The target is a DUF4160 domain-containing protein from Cyanophyceae.

Target sequence: MVTVFKQDGLSFRVFPNDHLPSHVHVFKAGGEARIEIAGKDGKAHAITNNGLNRKDLAKAVALVQENQALLLQKWSEYHGEIH

Starting nanobody, numbered sequentially along the chain: QVQLQESGGGLVQAGGSLRLSCAASGSTSRFLVNGWYRQAPGKLRELVAAISSSGTTHYADSVKGRFTISRDNAKNTVYLQMNSLKAEDTAVYYCNAIEFVEGRFVFYWGQGTQVTVSS

The predicted pose of the binder on its target:
């Protein structure tokens, strides 16, 4: 597992051995959401939410969208074909 | 099918500039993200810069303010403008691309181009 970045009390983590779709785990104070990094429309979407409030979830989705290039690259380092 | 080819590397003095290019061929050209990595001898490959299909960008802290990633859709080419180069920027630079095809992500890598910064 890698913590890719932290912001506003949210921790954005990529795990090895995760399955498609590409997603990031977002943690805050014992809560967790899983957010698809790039859906078919090219946008971030919440997949699950277990304990984030509405404000934090909306912020998490927005931050995933703003950092999509980084998150996809880090996800690919675990899950992508090399060469 | 899809091939990525880097160019623009070379020898440059510290403080100088280089522009790397990554041309894609044989592609349907719908990359979700393009990126540049670099690898110096004895070090792990590291992400330098990335640009998404929506145009959002990311830079490693070590290159912020000095490097700029951009894309020319008409030429199917991604660029890395490298200014104020330092000796620690010496590395082989690799471009990559991520595409979503038939419900899965497909990853492509170039062969690399050497950048050497002398003092």
């Amino acid at each position: 597992m890698v913590t890719v970045f932290k912001q506003d009390g949210l921790s954005f983590r990529v795990f090895p051995n995760d399955h498609l779709p590409s997603h990031v785990h977002v943690f805050k104070a014992g809560g967790e959401a899983r957010i698809e990094i790039a859906g078919k429309d090219g946008k971030a979407h919440a997949i699950t939410n277990n304990g984030l409030n509405r404000k934090d979830l909306a912020k998490a989705v927005a931050l995933v969208q703003e950092n999509q290039a980084l998150l996809l690259q880090k996800w690919s380092e675990y899950h992508g074909e090399i060469h | 099918q899809v091939q990525l080819q880097e160019s623009g590397g070379g020898l440059v003095q510290a403080g100088g500039s280089l522009r790397l290019s990554c041309a894609a061929s044989g592609s349907t050209s719908r990359f979700l993200v393009n990126g540049w990595y670099r690898q110096a001898p004895g070090k792990l490959r590291e992400l330098v810069a990335a640009i998404s299909s929506s145009g959002t960008t990311h830079y490693a802290d070590s290159v912020k303010g000095r490097f700029t990633i951009s894309r020319d859709n008409a030429k199917n080419t991604v660029y890395l403008q490298m200014n104020s180069l330092k000796a620690e920027d010496t590395a082989v630079y690799y471009c990559n691309a991520i595409e979503f095809v038939e419900g899965r992500f497909v990853f492509y890598w170039g062969q690399g181009t050497q950048v050497t910064v002398s003092s």

All structures and binding outcomes here are computational predictions, and none has been measured.

## Design 1: R104→T

R104→T, placed in CDR3 of the starting nanobody, is predicted to leave binding about where it was. The starting complex cannot be modelled reliably, and the small, neutral threonine finds no consistent partner on the target. The starting design remains the parent sequence.

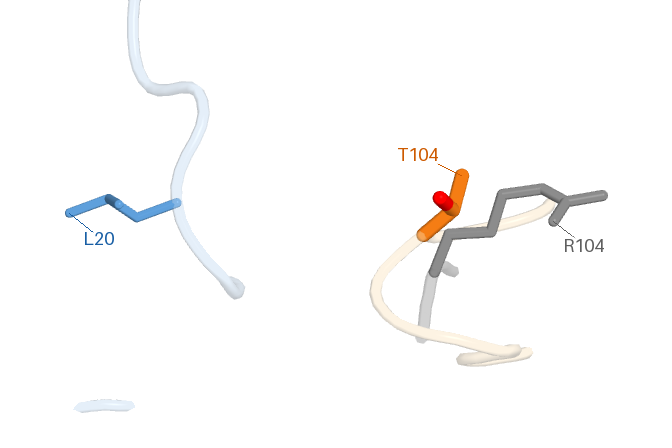
R104→T near target L20, with the old side chain in gray, the new one in orange and target residues in blue. Here and below, any dashes link polar atoms that lie close in one sampled model; only those that persist from model to model count as bonds in the text.

## Design 2: I51→F, S52→G, F105→H

In silico, the affinity of the I51→F, S52→G, F105→H variant is on par with the parent sequence. In CDR2, F51 and G52 only graze target A69. In CDR3, H105 lies against target S22 and L72 and hydrogen-bonds to S22. These contacts bring no clear advantage, and the changes are dropped.

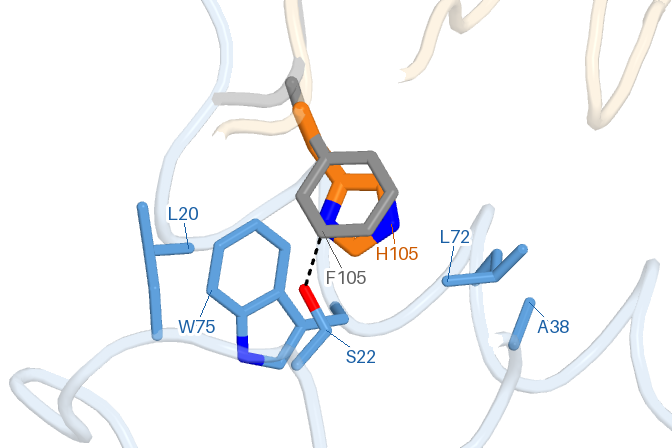
F105→H with target L20, S22, L72 and W75.

## Design 3: G35→Q, F105→T, F107→N

Consider G35→Q in CDR1 with F105→T and F107→N in CDR3. Together they hurt predicted binding. Trading aromatic rings for small polar groups may remove useful hydrophobic surface, but neither complex is modelled well enough to tell. The parent sequence stands.

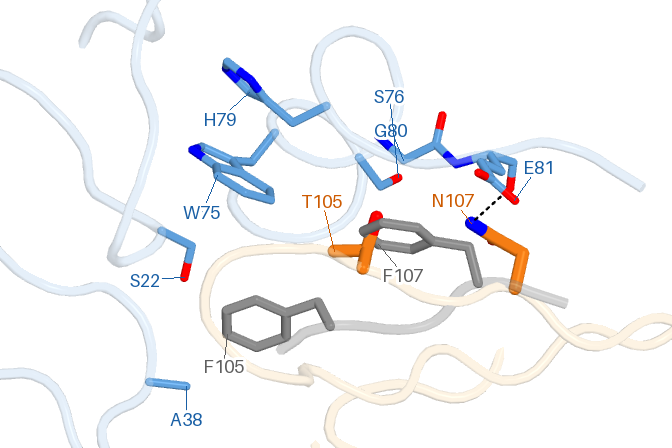
F105→T and F107→N near target S22, W75, S76 and E81.

## Design 4: F107→M

F107→M, in CDR3, registers as a large predicted affinity gain. The binder now settles into a defined position, with M107 against S76 on a target helix and its backbone hydrogen-bonded to the backbone of target E81 and H83. Phenylalanine could make those bonds too, so the likely difference is that a slimmer side chain lets CDR3 lie more comfortably along the target's tail. This becomes the parent sequence.

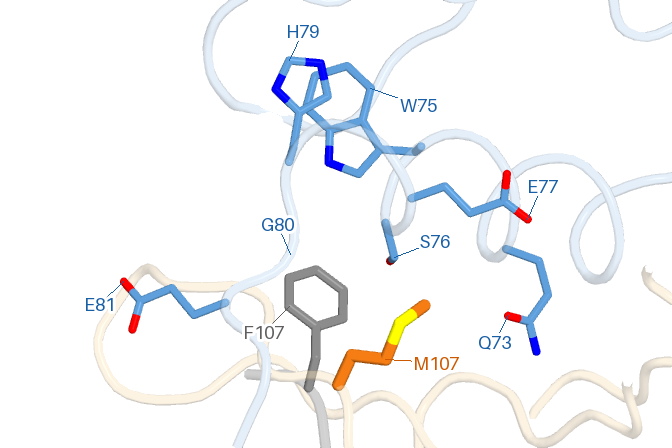
F107→M with target S76, E77, G80 and E81.

## Design 5: S52→I, F105→R

The call for S52→I with F105→R is that predicted binding is sharply down. In the parent sequence, S52 sits against target A69, while F105 nestles among target L20, S22 and W75 and bonds to the backbone of E81. The variant has no dependable binding position. Isoleucine may crowd the helix, or arginine's charge may suit the largely nonpolar patch poorly. Neither change is kept.

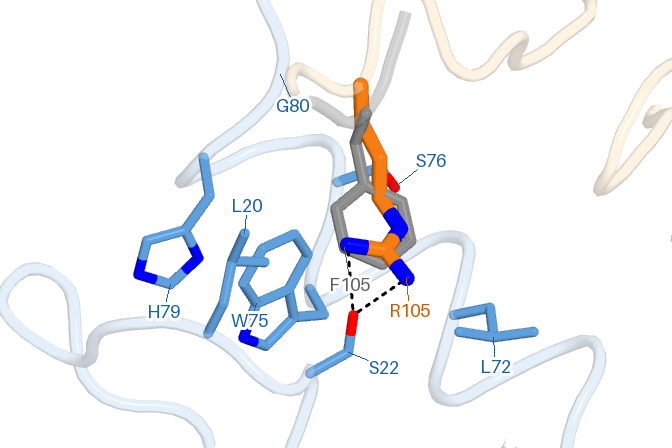
F105→R with target L20, S22, L72 and W75.

## Design 6: S54→N, H58→Y

Carrying S54→N and H58→Y in CDR2, the binder is expected to bind better than the parent sequence. N54 keeps serine's hydrogen bond to target Q68, and its longer amide side chain also reaches the backbone of target G42. Y58 rests on target L70, as histidine did, with a larger ring. Either could account for the gain, and both enter the parent sequence.

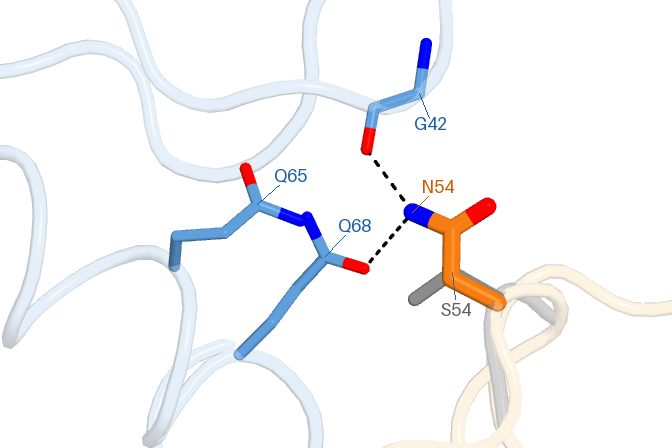
S54→N with target G42, Q65 and Q68.

## Design 7: N96→P, F105→E

N96→P and F105→E, both in CDR3, shift predicted binding very unfavorably. N96 had hydrogen-bonded to target Q73 and F105 had covered the patch at target L20, S22 and W75, but the complex now becomes uncertain. Proline cannot replace the amide's bond and constrains the backbone, while glutamate brings charge to a greasy site. Either may be responsible, and both are discarded.

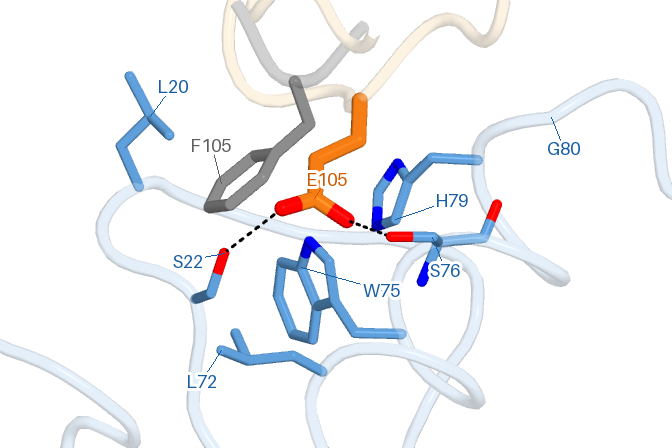
F105→E with target L20, S22, L72 and W75.

## Design 8: I98→V, V106→L, M107→F

With I98→V, V106→L and M107→F in CDR3, computed affinity falls far below that of the parent sequence. V98 holds target S76 but loses Q73, L106 adds target E81 to its H83 contact, and F107 adds target I82 while keeping its backbone bonds. These contacts do not explain the loss. Design 4 makes the returning phenylalanine a suspect, though it is not isolated here. The parent sequence stays.

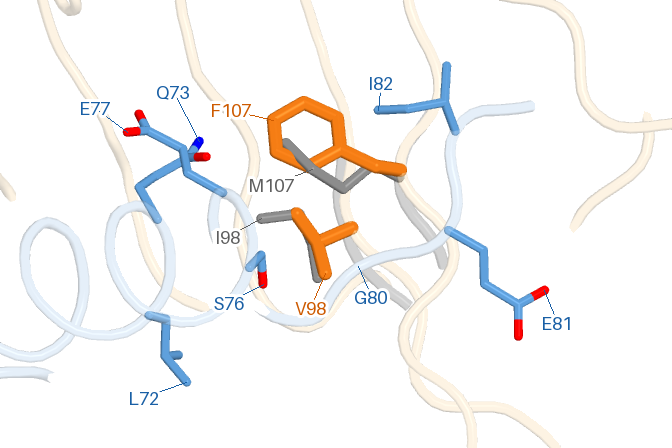
M107→F and I98→V with target Q73, S76, E81 and I82.

## Design 9: F105→I

Now take F105→I alone. It weakens predicted binding. Isoleucine keeps target W75 and the backbone bond to E81, and touches G80, but it no longer reaches target L20 or S22. Being hydrophobic is apparently not enough: the long, flat ring seems needed to span this patch. F105 is retained.

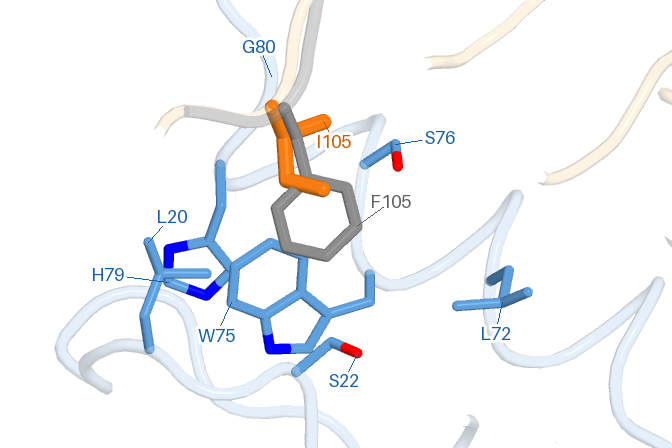
F105→I with target L20, S22, W75 and G80.

## Design 10: Y58→F, N96→D

Y58→F with N96→D shows up as a large predicted affinity loss. F58 still lies on target L70, D96 still hydrogen-bonds to target Q73, and the binder's F105 even gains target L72. The contacts offer no explanation. Losing tyrosine's hydroxyl may matter, as may placing a negative charge near a helix that carries target E77. Neither change goes forward.

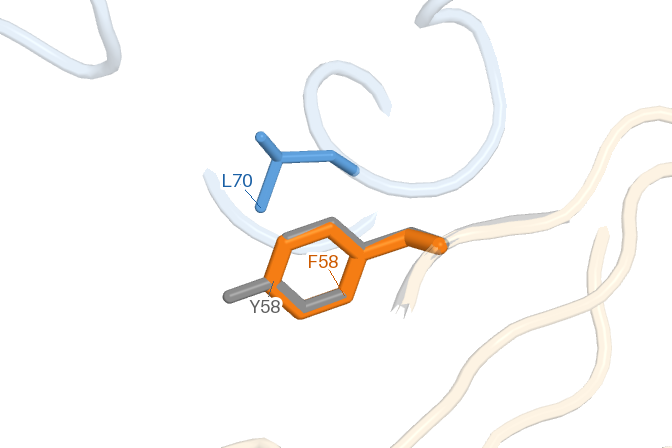
Y58→F with target L70.

## Design 11: T56→N, G103→N

For T56→N in CDR2 and G103→N in CDR3, the prediction is that binding is up. Before and after, position 56 only brushes target Q65, E66, Q68 and A69, and position 103 only brushes target L20. The cause is therefore unclear, although an amide is well suited to a polar edge like the one beside position 56. Both changes join the parent sequence.

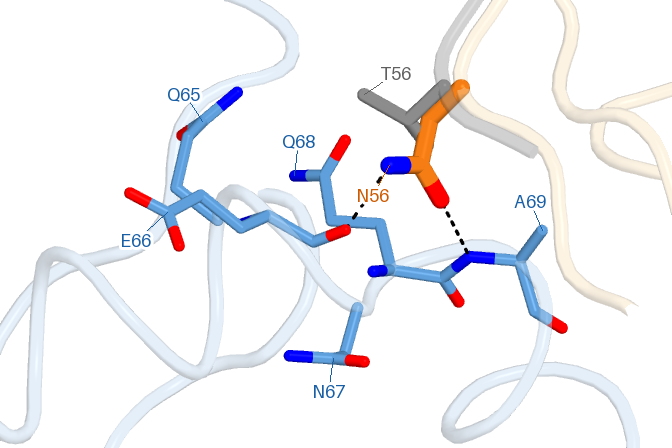
T56→N with target Q65, E66, Q68 and A69.

## Design 12: A50→Y, I51→F, S52→R

Carrying A50→Y, I51→F and S52→R in CDR2, the binder is predicted to bind far worse than the parent sequence. The small A50 and S52 had fitted against target A69, with I51 at the fringe. With all three enlarged, no trustworthy complex emerges, probably because the bulk holds CDR2 away from the helix. The changes are set aside.

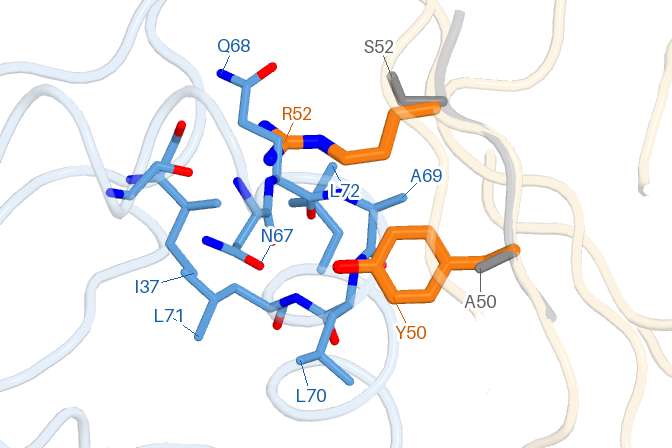
A50→Y and S52→R, laid onto the earlier design's pose, with target Q68, A69, L70 and L72.

## Design 13: L32→I

L32→I, in CDR1, leaves modelled binding essentially unchanged. Isoleucine sits more firmly against target L72, which leucine only skimmed. The two side chains are alike in size and hydrophobicity, and the closer contact appears to add little. The parent sequence keeps L32.

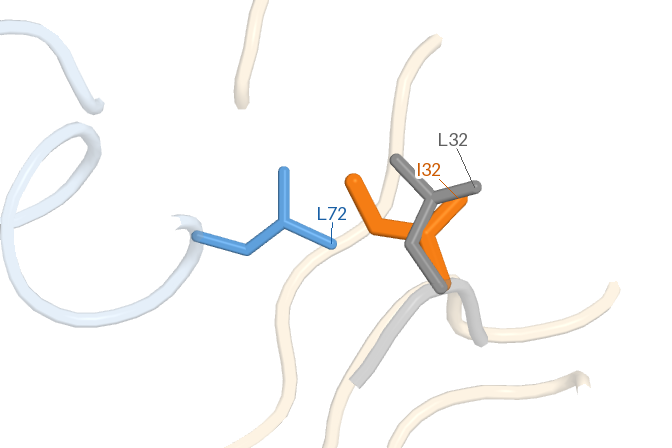
L32→I with target L72.

## Design 14: I98→V, V106→I, M107→V

In silico, the affinity of the I98→V, V106→I, M107→V variant improves over the parent sequence. V98 keeps target S76 and gives up Q73, while I106 touches target E81 as well as H83. V107 exchanges target S76 for G80 and preserves the backbone bonds to E81 and H83.

Design 8 also had I98→V, so the opposite outcomes more likely trace to positions 106 and 107. Isoleucine and valine are β-branched and favor an extended backbone, which may help CDR3 pair with the target's tail. All three changes pass into the parent sequence.

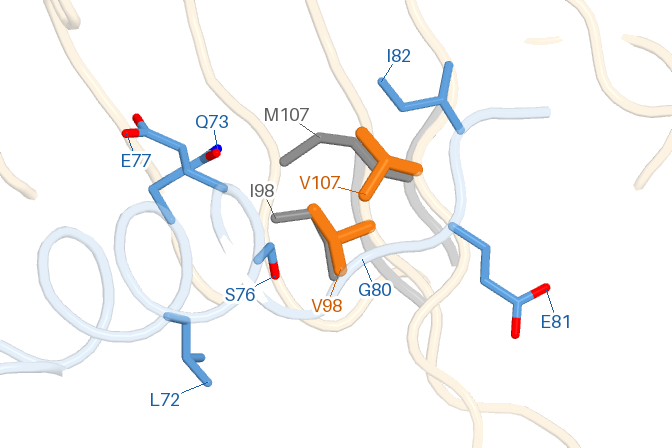
M107→V and I98→V with target Q73, S76, G80 and E81.

## Design 15: Y58→L, N96→D

Turn to Y58→L with N96→D. The pair badly hurts predicted binding. L58 stays on target L70, but D96 loses the hydrogen bond to target Q73. The binder's A50, S52 and N54 gain contacts along the helix, while its V33 leaves target A69 and its Y37 leaves target Q73 and E77. This suggests the binder has shifted. N96→D is shared with design 10, but again has a companion change. The parent sequence holds.

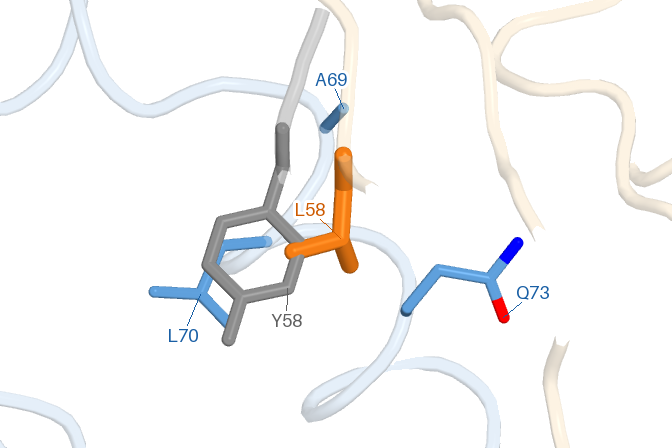
Y58→L with target A69, L70 and Q73.

## Design 16: I51→L, Y58→I

I51→L with Y58→I is flagged as a large predicted affinity loss. Position 51 still only grazes target A69 and I58 still meets target L70, but the binder's framework residue L47 loses target Q73. Isoleucine may be a poor substitute for the broad tyrosine ring, or L51 may alter how CDR2 sits. Neither is adopted.

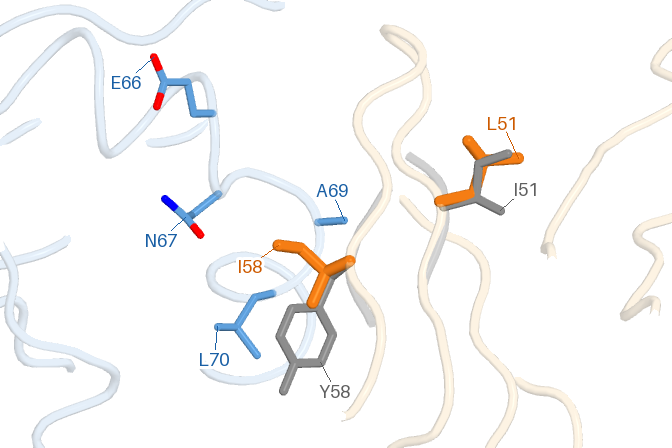
Y58→I and I51→L with target E66, A69 and L70.

## Design 17: N96→R, V98→S

The call on N96→R with V98→S is a steep drop in predicted binding. R96 hydrogen-bonds to target Q73 and S76, while S98 nearly loses touch with S76. The binder's A50, S52 and R104 gain contacts, but its Y37 no longer lies against target Q73 and its F105 slips off target L20 and S22. New polar bonds apparently cannot repay the disturbed fit, so the parent sequence stays.

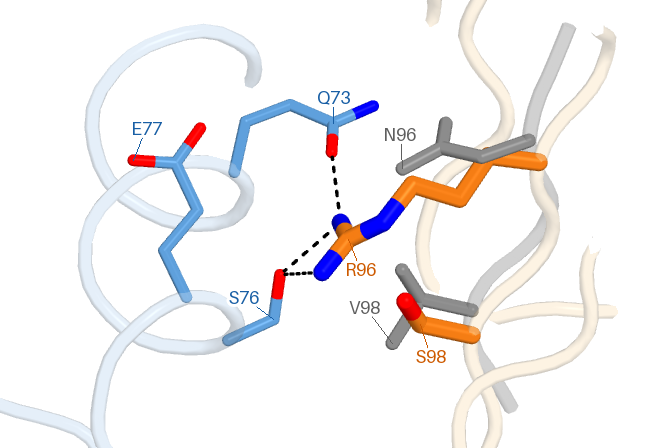
N96→R and V98→S with target Q73, S76 and E77.

## Design 18: N54→D, R104→Y

Carrying N54→D and R104→Y, the binder is expected to bind much worse than the parent sequence. D54 loses the hydrogen bonds to target G42 and Q68, plausibly because aspartate lacks the amide's donor group. Y104 gives up arginine's salt bridge to target E81 and finds no lasting partner, and the binder's I106 also loses E81. Either change could explain the decline, and both are dropped.

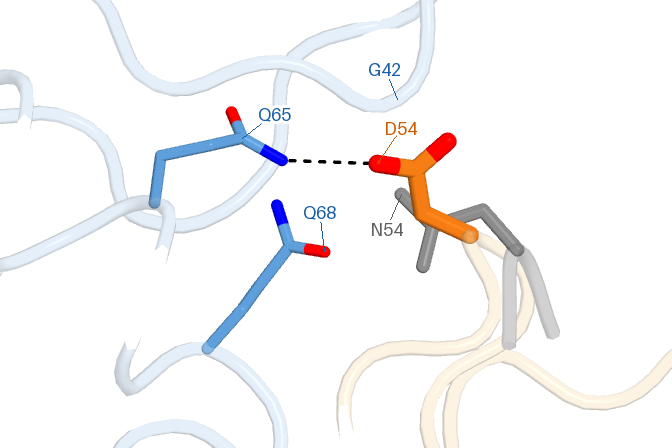
N54→D with target G42, Q65 and Q68.

## What the predictions favor

Design 14 is the best overall, with a confidently modelled interface and far better predicted binding than the start. It carries S54→N, T56→N, H58→Y, I98→V, G103→N, V106→I and F107→V.

Final sequence: QVQLQESGGGLVQAGGSLRLSCAASGSTSRFLVNGWYRQAPGKLRELVAAISSNGNTYYADSVKGRFTISRDNAKNTVYLQMNSLKAEDTAVYYCNAVEFVENRFIVYWGQGTQVTVSS

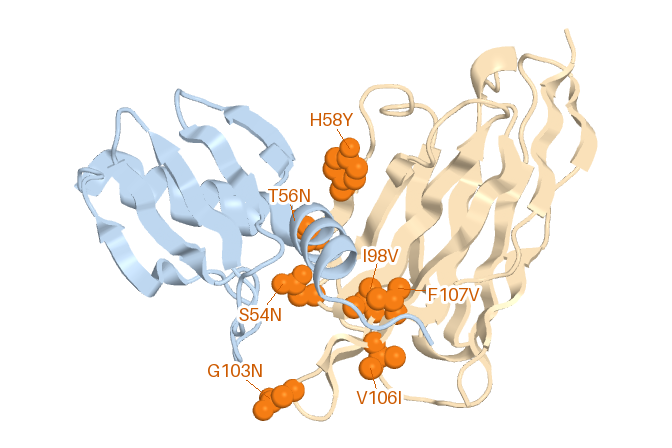
The final complex, with the target in pale blue, the binder in pale orange and side chains that differ from the start as orange spheres.

Along the target's helical face, the predictions favor small binder residues at 50 and 52 against A69, and tyrosine at 58 over L70. The binder's N54 bonds to target G42 and Q68, and in the final model its N56 bonds to the backbone of target E66, Q68 and A69. Target Q73 is surrounded by the binder's V33, Y37, L47 and N96, with Y37 also bonding to target E77.

In CDR3, the predictions favor phenylalanine at 105 to span target L20, S22 and W75, with the binder's F100 and N103 also against L20. Arginine at 104 pairs with target E81, and a compact hydrophobic residue at 98 meets target S76. Isoleucine at 106 and valine at 107 suit the stretch that pairs backbone to backbone with the target's tail.

The clearest things to avoid, each supported by a single change, are phenylalanine at 107 and trading the ring at 105 for isoleucine. Combined changes also argue against bulk at 50 and 52, charge at 54, 96 or 105, and replacing Y58 or N96, though their individual effects remain unresolved.